The target was a VOC domain-containing protein from Microbacteriaceae, and the binder was an antibody Fv with a heavy chain (HC) and a light chain (LC).

Target sequence: MKPTYIYLPTDDLARSSRYYRETLGLEEAWREGDDTVAFAVPGGGLQLMLSTAPGAQGVMYLVPSVQQFLDSRHAITVVSPPEAIPGGVVVGLEDVSGNAFYVFDQVDPEAPAGS

Starting Fv: VH: EVQLQQSGPELEKPGASVKISCMASGYTFTHHFMNWVKQSNGKSLEWIGNIDPRTGNTRYNQKFKDKATLTVDKSSSTAYMQLKSLTSEDSAVYYCARNSGRFFGSGAMAYWGQGTSVTVSS VL: DIVMTQSPATLSVTPGDRVSLSCRASQSVWKYLHWYQQKSHESPRLLIKYTKPTGIPSRFSGSGSGSDFTLSINSVEPEDVGVYYCQNGGDFSYTFGSGTKLEIK

Predicted starting complex, target first:
Amino acid sequence: MKPTYIYLPTDDLARSSRYYRETLGLEEAWREGDDTVAFAVPGGGLQLMLSTAPGAQGVMYLVPSVQQFLDSRHAITVVSPPEAIPGGVVVGLEDVSGNAFYVFDQVDPEAPAGS
Amino acid sequence: EVQLQQSGPELEKPGASVKISCMASGYTFTHHFMNWVKQSNGKSLEWIGNIDPRTGNTRYNQKFKDKATLTVDKSSSTAYMQLKSLTSEDSAVYYCARNSGRFFGSGAMAYWGQGTSVTVSS
Amino acid sequence: DIVMTQSPATLSVTPGDRVSLSCRASQSVWKYLHWYQQKSHESPRLLIKYTKPTGIPSRFSGSGSGSDFTLSINSVEPEDVGVYYCQNGGDFSYTFGSGTKLEIK
């Protein structure tokens, strides 16, 4: 499991992104429409993902396969059903204390096209 | 801004094939699924399938898996849908539609092409 | 596949009316439910993603979770004429409802 994103829900994306950009001084990494903005965290490798999408705050972990992750573990609580993403799948989970987290799989961003 | 430009109207005979194009601009083509949607008689919308432009992997509505073939050309940021063995039931408007986001917006289609009319006449 | 059932099929209203459009999924889709508006001779337009607006007029709102969802228009305007579709986004095989046609009398 590789921590890759921290999901931060918000009902006011403009205000939240202004806070992270202006008050915390973070660099915007990317954005999608009016509902998602990601910020780079100094030290690399991890991004904060602000979004109006449903779901609780939590760390998003990259795994080799979401299906294998779920199949090999029998005491996992699913709180957000699996969702297709480009190159993979993401699912929302909950630990025994009720803390949300996510696992996702994704092929390399620039995998060569098959011939 | 994001634009999806589809190829023009098609008039075909029963049994023929047609290939519709959808040229994308204003975003990184490999970051979002491209969907195809059929609309018959200006009414029902039916999801045909989508393609992951990063890998070329496809998912199909079972109704269309033997009718439609989805492909992409990354170098031209263009998605294609081929319809084969055309019948009058394939007469419809066909849309390409991009998913809303990379990680969120599960199947929400935020950007639509203008539609391509396909008419199959005897 | 998850079947999406919309009601009513047609809704005839007067400007200023408050209306509700119903969408029911044959099994739970959690919150992965989206709404579209299609005006005559136009492509569909995403109105509500999940149950949240997408930068549309504030008179539109979505609600529900699981299998029962509602699109509300709190004061219908003449420009709202069109067909409204719900769409399941939670099953990897996306399905649309049959639509509700909104008409102005």
């Amino acid at each position: 499991m590789k921590p890759t994103y921290i999901y931060l829900p918000t009902d006011d994306l403009a205000r939240s992104s202004r806070y992270y950009r202006e008050t915390l001084g973070l660099e915007e990494a990317w954005r999608e429409g009016d509902d998602t903005v990601a910020f780079a965290v100094p030290g690399g490798g991890l991004q904060l993902m602000l979004s109006t999408a449903p779901g609780a705050q939590g760390v998003m972990y990259l795994v080799p396969s979401v299906q294998q992750f779920l199949d090999s573990r029998h005491a996992i609580t699913v709180v957000s059903p699996p969702e297709a993403i480009p190159g993979g799948v993401v699912v929302g989970l909950e630990d025994v204390s009720g803390n949300a987290f996510y696992v996702f799989d994704q092929v390399d961003p620039e995998a060569p096209a098959g011939s | 801004e994001v634009q999806l430009q589809q190829s023009g109207p098609e008039l075909e005979k029963p049994g023929a094939s047609v290939k519709i194009s959808c040229m994308a601009s204003g975003y990184t083509f490999t970051h979002h699924f491209m969907n195809w949607v059929k609309q018959s008689n200006g009414k029902s919308l039916e999801w045909i399938g989508n393609i992951d432009p990063r890998t070329g992997n496809t998912r199909y509505n079972q109704k269309f898996k033997d009718k439609a073939t989805l492909t992409v050309d990354k170098s031209s940021s263009t998605a294609y849908m081929q319809l084969k063995s055309l019948t009058s039931e394939d007469s419809a408007v066909y849309y390409c539609a991009r998913n809303s986001g990379r990680f969120f917006g599960s199947g929400a289609m935020a950007y639509w092409g203008q539609g391509t009319s396909v008419t199959v006449s005897s | 596949d998850i079947v999406m059932t919309q009601s009513p099929a047609t809704l005839s209203v007067t400007p200023g009316d408050r209306v509700s459009l119903s969408c029911r999924a044959s099994q739970s889709v959690w919150k992965y439910l989206h709404w579209y508006q299609q005006k005559s001779h136009e492509s569909p337009r995403l109105l509500i993603k999940y149950t949240k607006p997408t930068g549309i007029p504030s008179r539109f709102s979505g609600s529900g979770s699981g299998s029962d969802f509602t699109l509300s228009i709190n004061s219908v305007e003449p420009e709202d004429v069109g067909v409204y579709y719900c769409q399941n986004g939670g099953d990897f095989s996306y399905t649309f409802g049959s639509g509700t046609k909104l008409e102005i009398k």

The site comprised a hydrophobic strand surface around Tyr7, Met49, Met60 and Ile85, bordered by acidic Glu32, Asp35 and Glu83 and by loops containing Pro54 and Pro86. Numbering is sequential along each chain rather than by antibody convention, and residues without an HC or LC label belong to the target. Every structure and outcome below came from prediction, not from an assay. Each round was compared with the parent, the best design up to that point.

In round 1, HC p.Phe33Trp + LC p.Gly90Trp scored far below the starting design. HC Phe33, in CDR-H1, had rested against Ala84, Ile85 and Pro86, whereas LC Gly90 had no stable contact. The variant could not be placed reliably, so crowding by the larger rings was only a possible explanation.

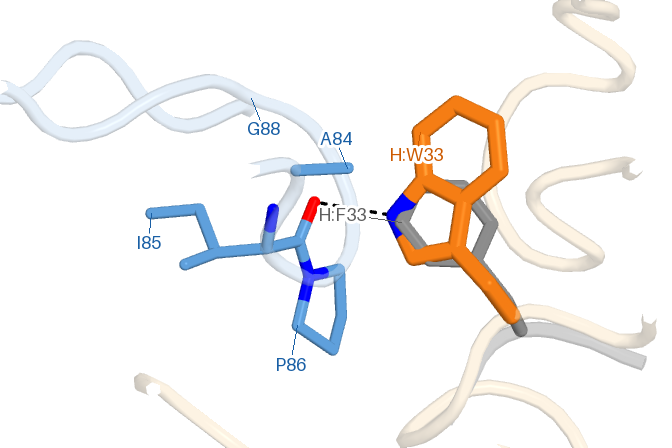
HC p.Phe33Trp near Ala84, Ile85, Pro86 and Gly88, with the old side chain gray, the new one orange and target residues blue. In every panel, a dashed line is a polar contact in that particular model; only those that persist from model to model count as bonds in the text.

Round 2, HC p.Ala108Val + LC p.Gly55Asn, was predicted to improve binding and became the parent. HC position 108 made no persistent contact in either form, and LC Asn55, in CDR-L2, only grazed Asp34. New salt bridges joined HC Arg98 to Glu32 and LC Lys49 to Asp34, suggesting an indirect benefit along the acidic border.

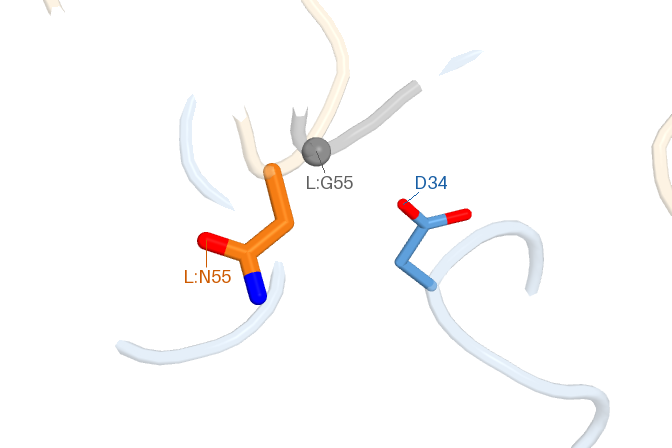
LC p.Gly55Asn beside Asp34.

The calculation strongly disfavored round 3, HC p.Asp52Thr + p.Phe103Ile + p.Phe104Met + p.Gly105Ala. In the parent, the CDR-H3 rings of HC Phe103 and HC Phe104 covered the hydrophobic surface, HC Asp52 hydrogen-bonded to the Gly87 backbone, and the HC Gly105 backbone bonded to Glu83. No dependable complex emerged. Losing both rings was a plausible cause, though not separable from the other changes.

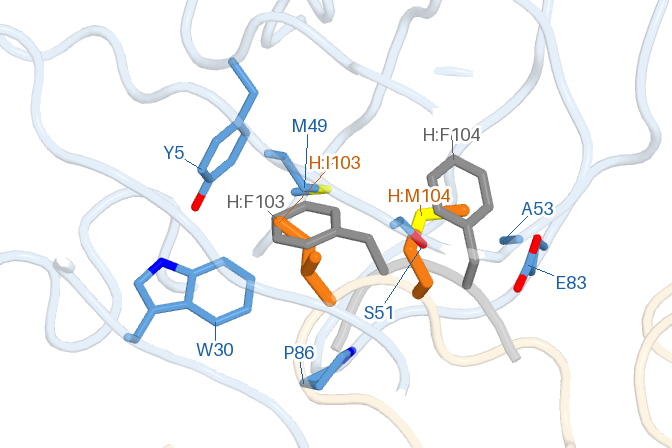
HC p.Phe103Ile + p.Phe104Met with Tyr5, Trp30, Met49, Ser51, Ala53, Glu83 and Pro86.

With HC p.His31Asn + p.Arg54Tyr + p.Arg102Gly + LC p.Tyr32Asn in round 4, predicted binding was reduced. HC Asn31 bonded to Glu32 instead of Glu110, and HC Tyr54 lacked the arginine's hydrogen bonds to the Val107 and Asp108 backbone. HC Gly102 gave up contact with Trp30, as did LC Asn32 with Pro54 and Pro81. The HC Arg98 salt bridge also disappeared, leaving several candidate causes.

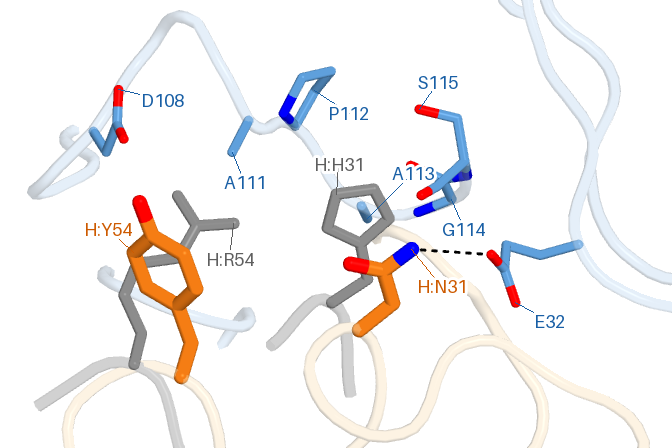
HC p.His31Asn + p.Arg54Tyr with Glu32, Asp108 and the Ala111–Ser115 segment.

In round 5, HC p.Phe33Trp + p.Ser100Met + p.Phe103Val + p.Phe104Tyr had a large negative predicted effect. HC Trp33 still lay against Ala84 and Ile85, but HC Met100 could not reproduce the serine's hydrogen bond to Asp35. HC Val103 no longer reached Tyr5, Met60, Ile85 or target Phe104, and HC Tyr104 retained only Ala53. A short side chain and an added hydroxyl probably suited this nonpolar surface poorly.

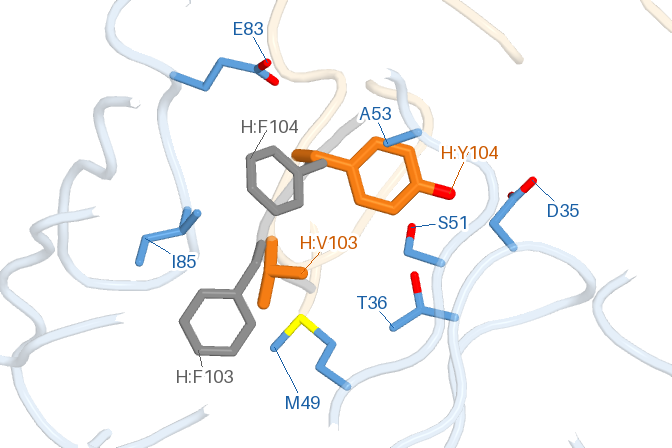
HC p.Phe103Val + p.Phe104Tyr with Asp35, Thr36, Met49, Ser51, Ala53, Glu83 and Ile85.

Round 6, LC p.Tyr32Met + p.Asn55Leu, scored below the parent. In CDR-L1, LC Met32 kept Pro81 but lost Pro54, while LC Leu55 remained marginal to Asp34. The salt bridges gained in round 2 were absent, which may have mattered more than either local change.

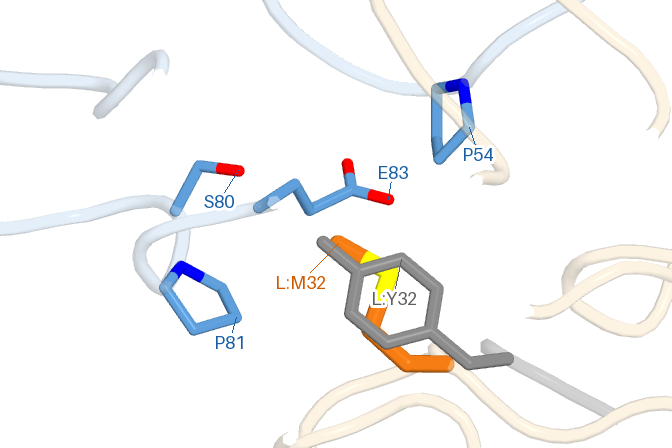
LC p.Tyr32Met near Pro54, Ser80, Pro81 and Glu83.

HC p.His31Asn + p.Met109Phe + LC p.Trp30Gly + p.Ser93Pro was favored by the calculation in round 7 and carried forward. HC Asn31 again switched from Glu110 to Glu32, and the other new residues had no lasting target contact. HC Arg102 replaced HC Arg98 as the salt-bridge partner of Glu32, and HC Tyr111 bonded to the Asp34 backbone. No single substitution could be credited.

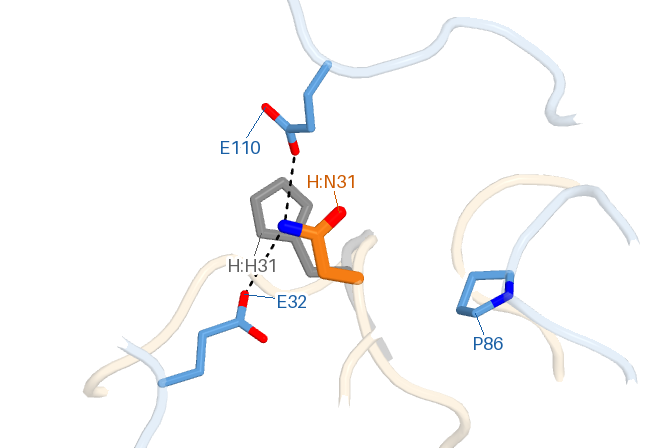
HC p.His31Asn with Glu32, Pro86 and Glu110.

Predicted binding was sharply reduced in round 8 by HC p.Ser100Arg + p.Tyr111Asp. Despite its complementary charge, HC Arg100 only brushed Asp35, where serine had made a hydrogen bond. HC Asp111 lost the bond to Asp34, and LC Lys52 lost its salt bridge to Asp11. Excess bulk at HC position 100, or a new carboxylate near an acidic loop, could have been responsible.

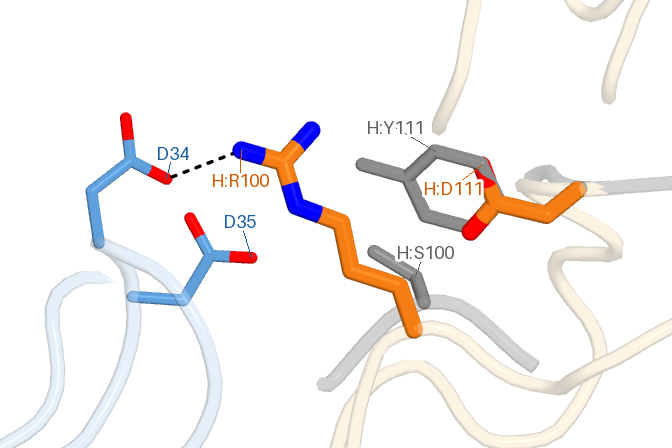
HC p.Ser100Arg + p.Tyr111Asp near Asp34 and Asp35, with the old binder superposed on the new pose.

Round 9, HC p.Ser100Ala + LC p.Tyr32Lys, left predicted binding essentially unchanged, and the parent was retained. Alanine also removed the hydrogen bond to Asp35, while LC Lys32 made slight contact with Glu83 and HC Arg102 gained a salt bridge to Glu110. Alongside the methionine and arginine variants, this suggested that small size mattered more than the hydroxyl at HC position 100.

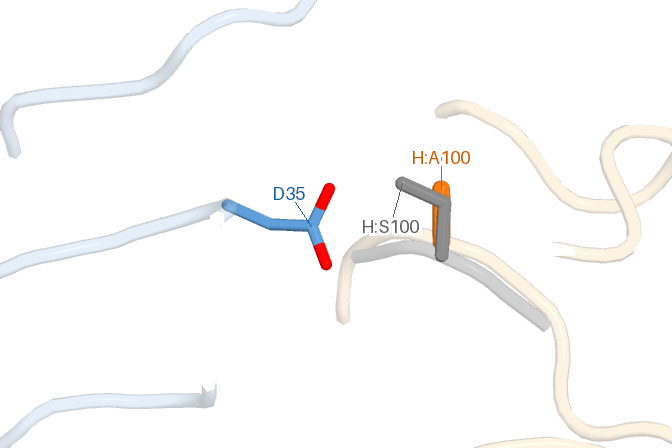
HC p.Ser100Ala beside Asp35.

In round 10, HC p.Asp52Glu + p.Ser106Asp was predicted to impair binding severely. HC Asp52, in CDR-H2, had fitted against Pro86 and Gly87, and HC Ser106 had hydrogen-bonded to Glu83. The variant's placement was too uncertain to interpret, although glutamate may have been too long for the loop, and aspartate would be expected to repel Glu83.

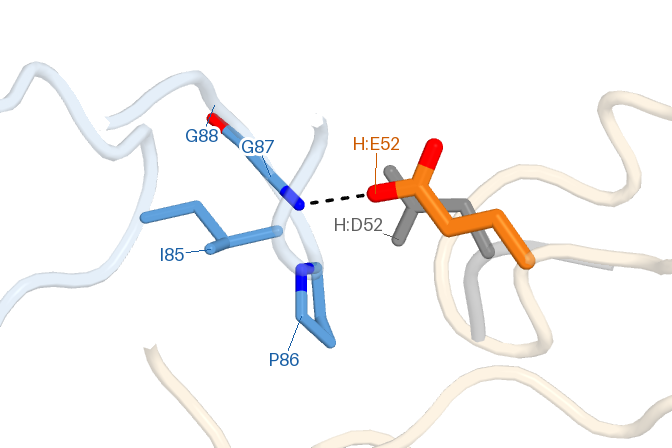
HC p.Asp52Glu beside Ile85, Pro86, Gly87 and Gly88.

For round 11, HC p.Thr28Trp + p.Phe103Leu + p.Tyr111Phe + LC p.Tyr50Trp, the predicted effect was negative. HC Leu103 preserved most of the phenylalanine's contacts but not target Phe104, and HC Phe111 lost the bond to Asp34. LC Trp50 extended from Pro54 onto Thr52 and Ala53, and HC Trp28 skimmed Ala113 and Gly114, apparently without offsetting those losses.

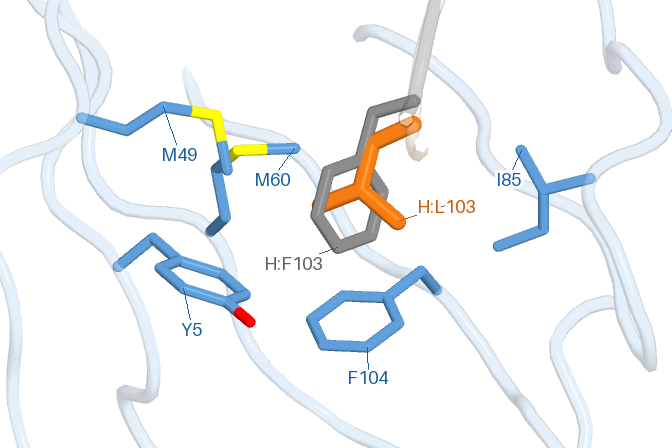
HC p.Phe103Leu with Tyr5, Met49, Met60, Ile85 and target Phe104.

Round 12, HC p.Phe104Trp + p.Ser106Lys, scored above the parent and replaced it. HC Trp104 kept Tyr7, Ala53 and Tyr102, lost Val90, and added Met49 and Met60. HC Lys106 turned the hydrogen bond with Glu83 into a salt bridge. Either broader hydrophobic coverage or charge pairing could have contributed.

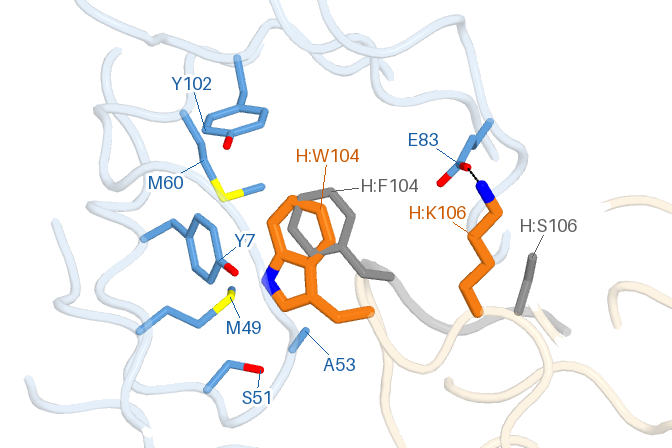
HC p.Phe104Trp + p.Ser106Lys with Tyr7, Met49, Ser51, Ala53, Met60, Glu83 and Tyr102.

In round 13, HC p.Pro53Ser + p.Lys106Ala improved predicted binding and was adopted. HC position 53 had no stable contact before or after, and HC Ala106 gave up the Glu83 salt bridge for a glancing contact with Ala84. Meanwhile, HC Phe103 and HC Trp104 both gained Val90, and the tryptophan reached Glu83. The salt bridge was therefore dispensable here, and the rings may have settled more closely.

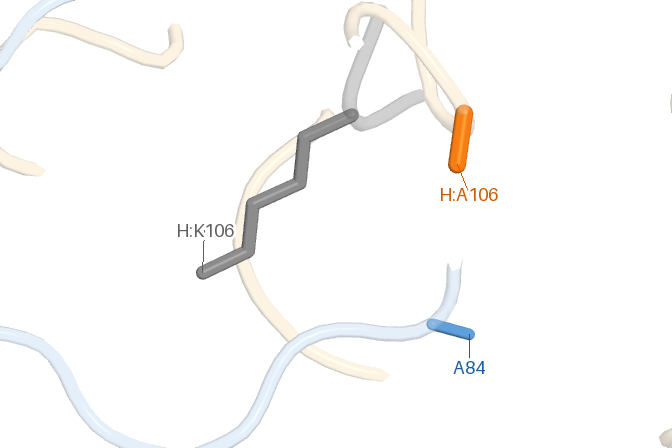
HC p.Lys106Ala near Ala84, with the old binder superposed on the new pose.

HC p.Arg102Ile + LC p.Lys31Ala, in round 14, scored far below the parent. HC Ile102 kept Trp30 but exchanged Ala113 for Glu32, LC Ala31 still touched Pro54, and HC Trp104 lost Glu83. These modest shifts did not explain so large a drop, although removing positive charges facing an acidic target may have.

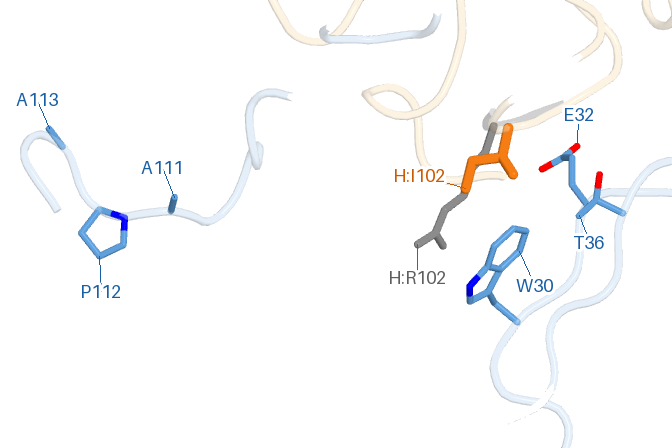
HC p.Arg102Ile with Trp30, Glu32, Thr36, Ala111, Pro112 and Ala113.

The predicted effect of round 15, HC p.Arg54Tyr + LC p.Tyr32Lys, was about neutral, so the parent stood. HC Tyr54 lay against Val107 without the arginine's backbone hydrogen bonds, while LC Lys32 traded contact with Pro54 for a salt bridge to Glu83. The changes may have offset each other, or each may have mattered little.

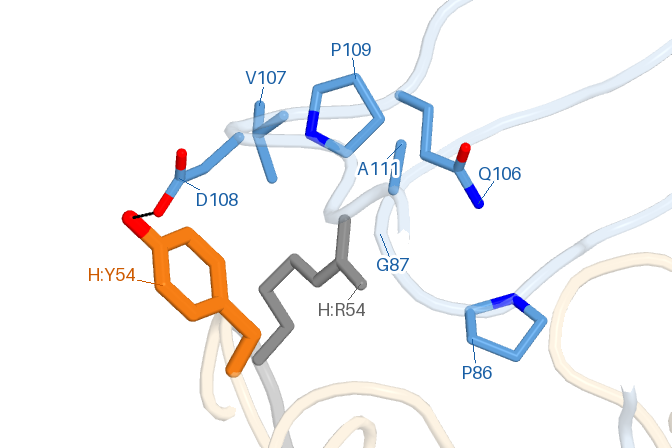
HC p.Arg54Tyr with Pro86, Gly87, Gln106, Val107, Asp108, Pro109 and Ala111.

Round 16, HC p.Asn31Leu + p.Arg98Tyr, was strongly disfavored by the calculation. In the parent, HC Asn31 had only light contacts with Pro86, Pro112 and Ala113, while HC Arg98 again formed a salt bridge with Glu32. No reliable binding orientation was found. Lost charge was one possibility, but the round 7 design had fared well with the arginine present and this bridge absent.

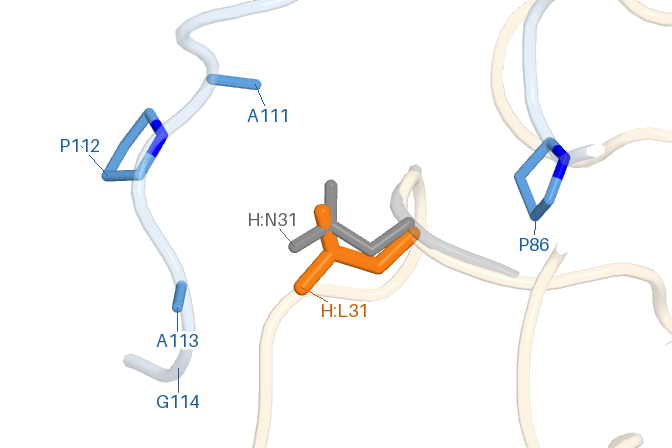
HC p.Asn31Leu near Pro86 and Ala111–Gly114, with the variant superposed on the earlier design's pose.

The best design overall was that of round 13, which scored far above the start and had a confidently predicted interface. It carried HC p.His31Asn + p.Pro53Ser + p.Phe104Trp + p.Ser106Ala + p.Ala108Val + p.Met109Phe and LC p.Trp30Gly + p.Gly55Asn + p.Ser93Pro.

Final Fv: VH: EVQLQQSGPELEKPGASVKISCMASGYTFTNHFMNWVKQSNGKSLEWIGNIDSRTGNTRYNQKFKDKATLTVDKSSSTAYMQLKSLTSEDSAVYYCARNSGRFWGAGVFAYWGQGTSVTVSS VL: DIVMTQSPATLSVTPGDRVSLSCRASQSVGKYLHWYQQKSHESPRLLIKYTKPTNIPSRFSGSGSGSDFTLSINSVEPEDVGVYYCQNGGDFPYTFGSGTKLEIK

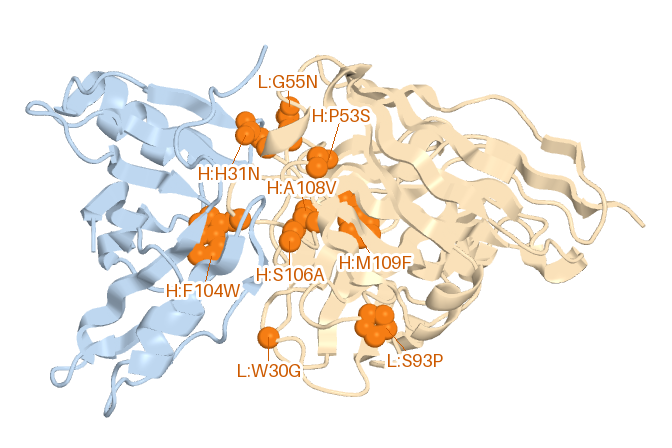
The final complex, with the target pale blue, the binder pale orange and side chains that differ from the start as orange spheres.

Although no substitution was tested alone, the predictions favored large, hydrophobic aromatic side chains in CDR-H3: HC Phe103 against Met49, Met60, Ile85 and Val90, and HC Trp104 extending to Tyr7, Ala53 and Tyr102. Around this core, they favored HC Phe33 and HC Asp52 along the Ala84–Gly87 segment, with LC Tyr50 over Pro54. The acidic border was best matched by basic residues, with HC Arg98 at Glu32, LC Lys49 at Asp34 and Asp35, and HC Arg102 nearby on Trp30. Small side chains suited HC positions 100 and 106, while HC position 54 and LC position 32 allowed some variation. The disfavored designs argued against aliphatic residues at HC position 103, bulk at HC positions 33 and 100, replacing HC Asp52, HC Arg98 or HC Arg102, and adding carboxylates near Asp34 or Glu83.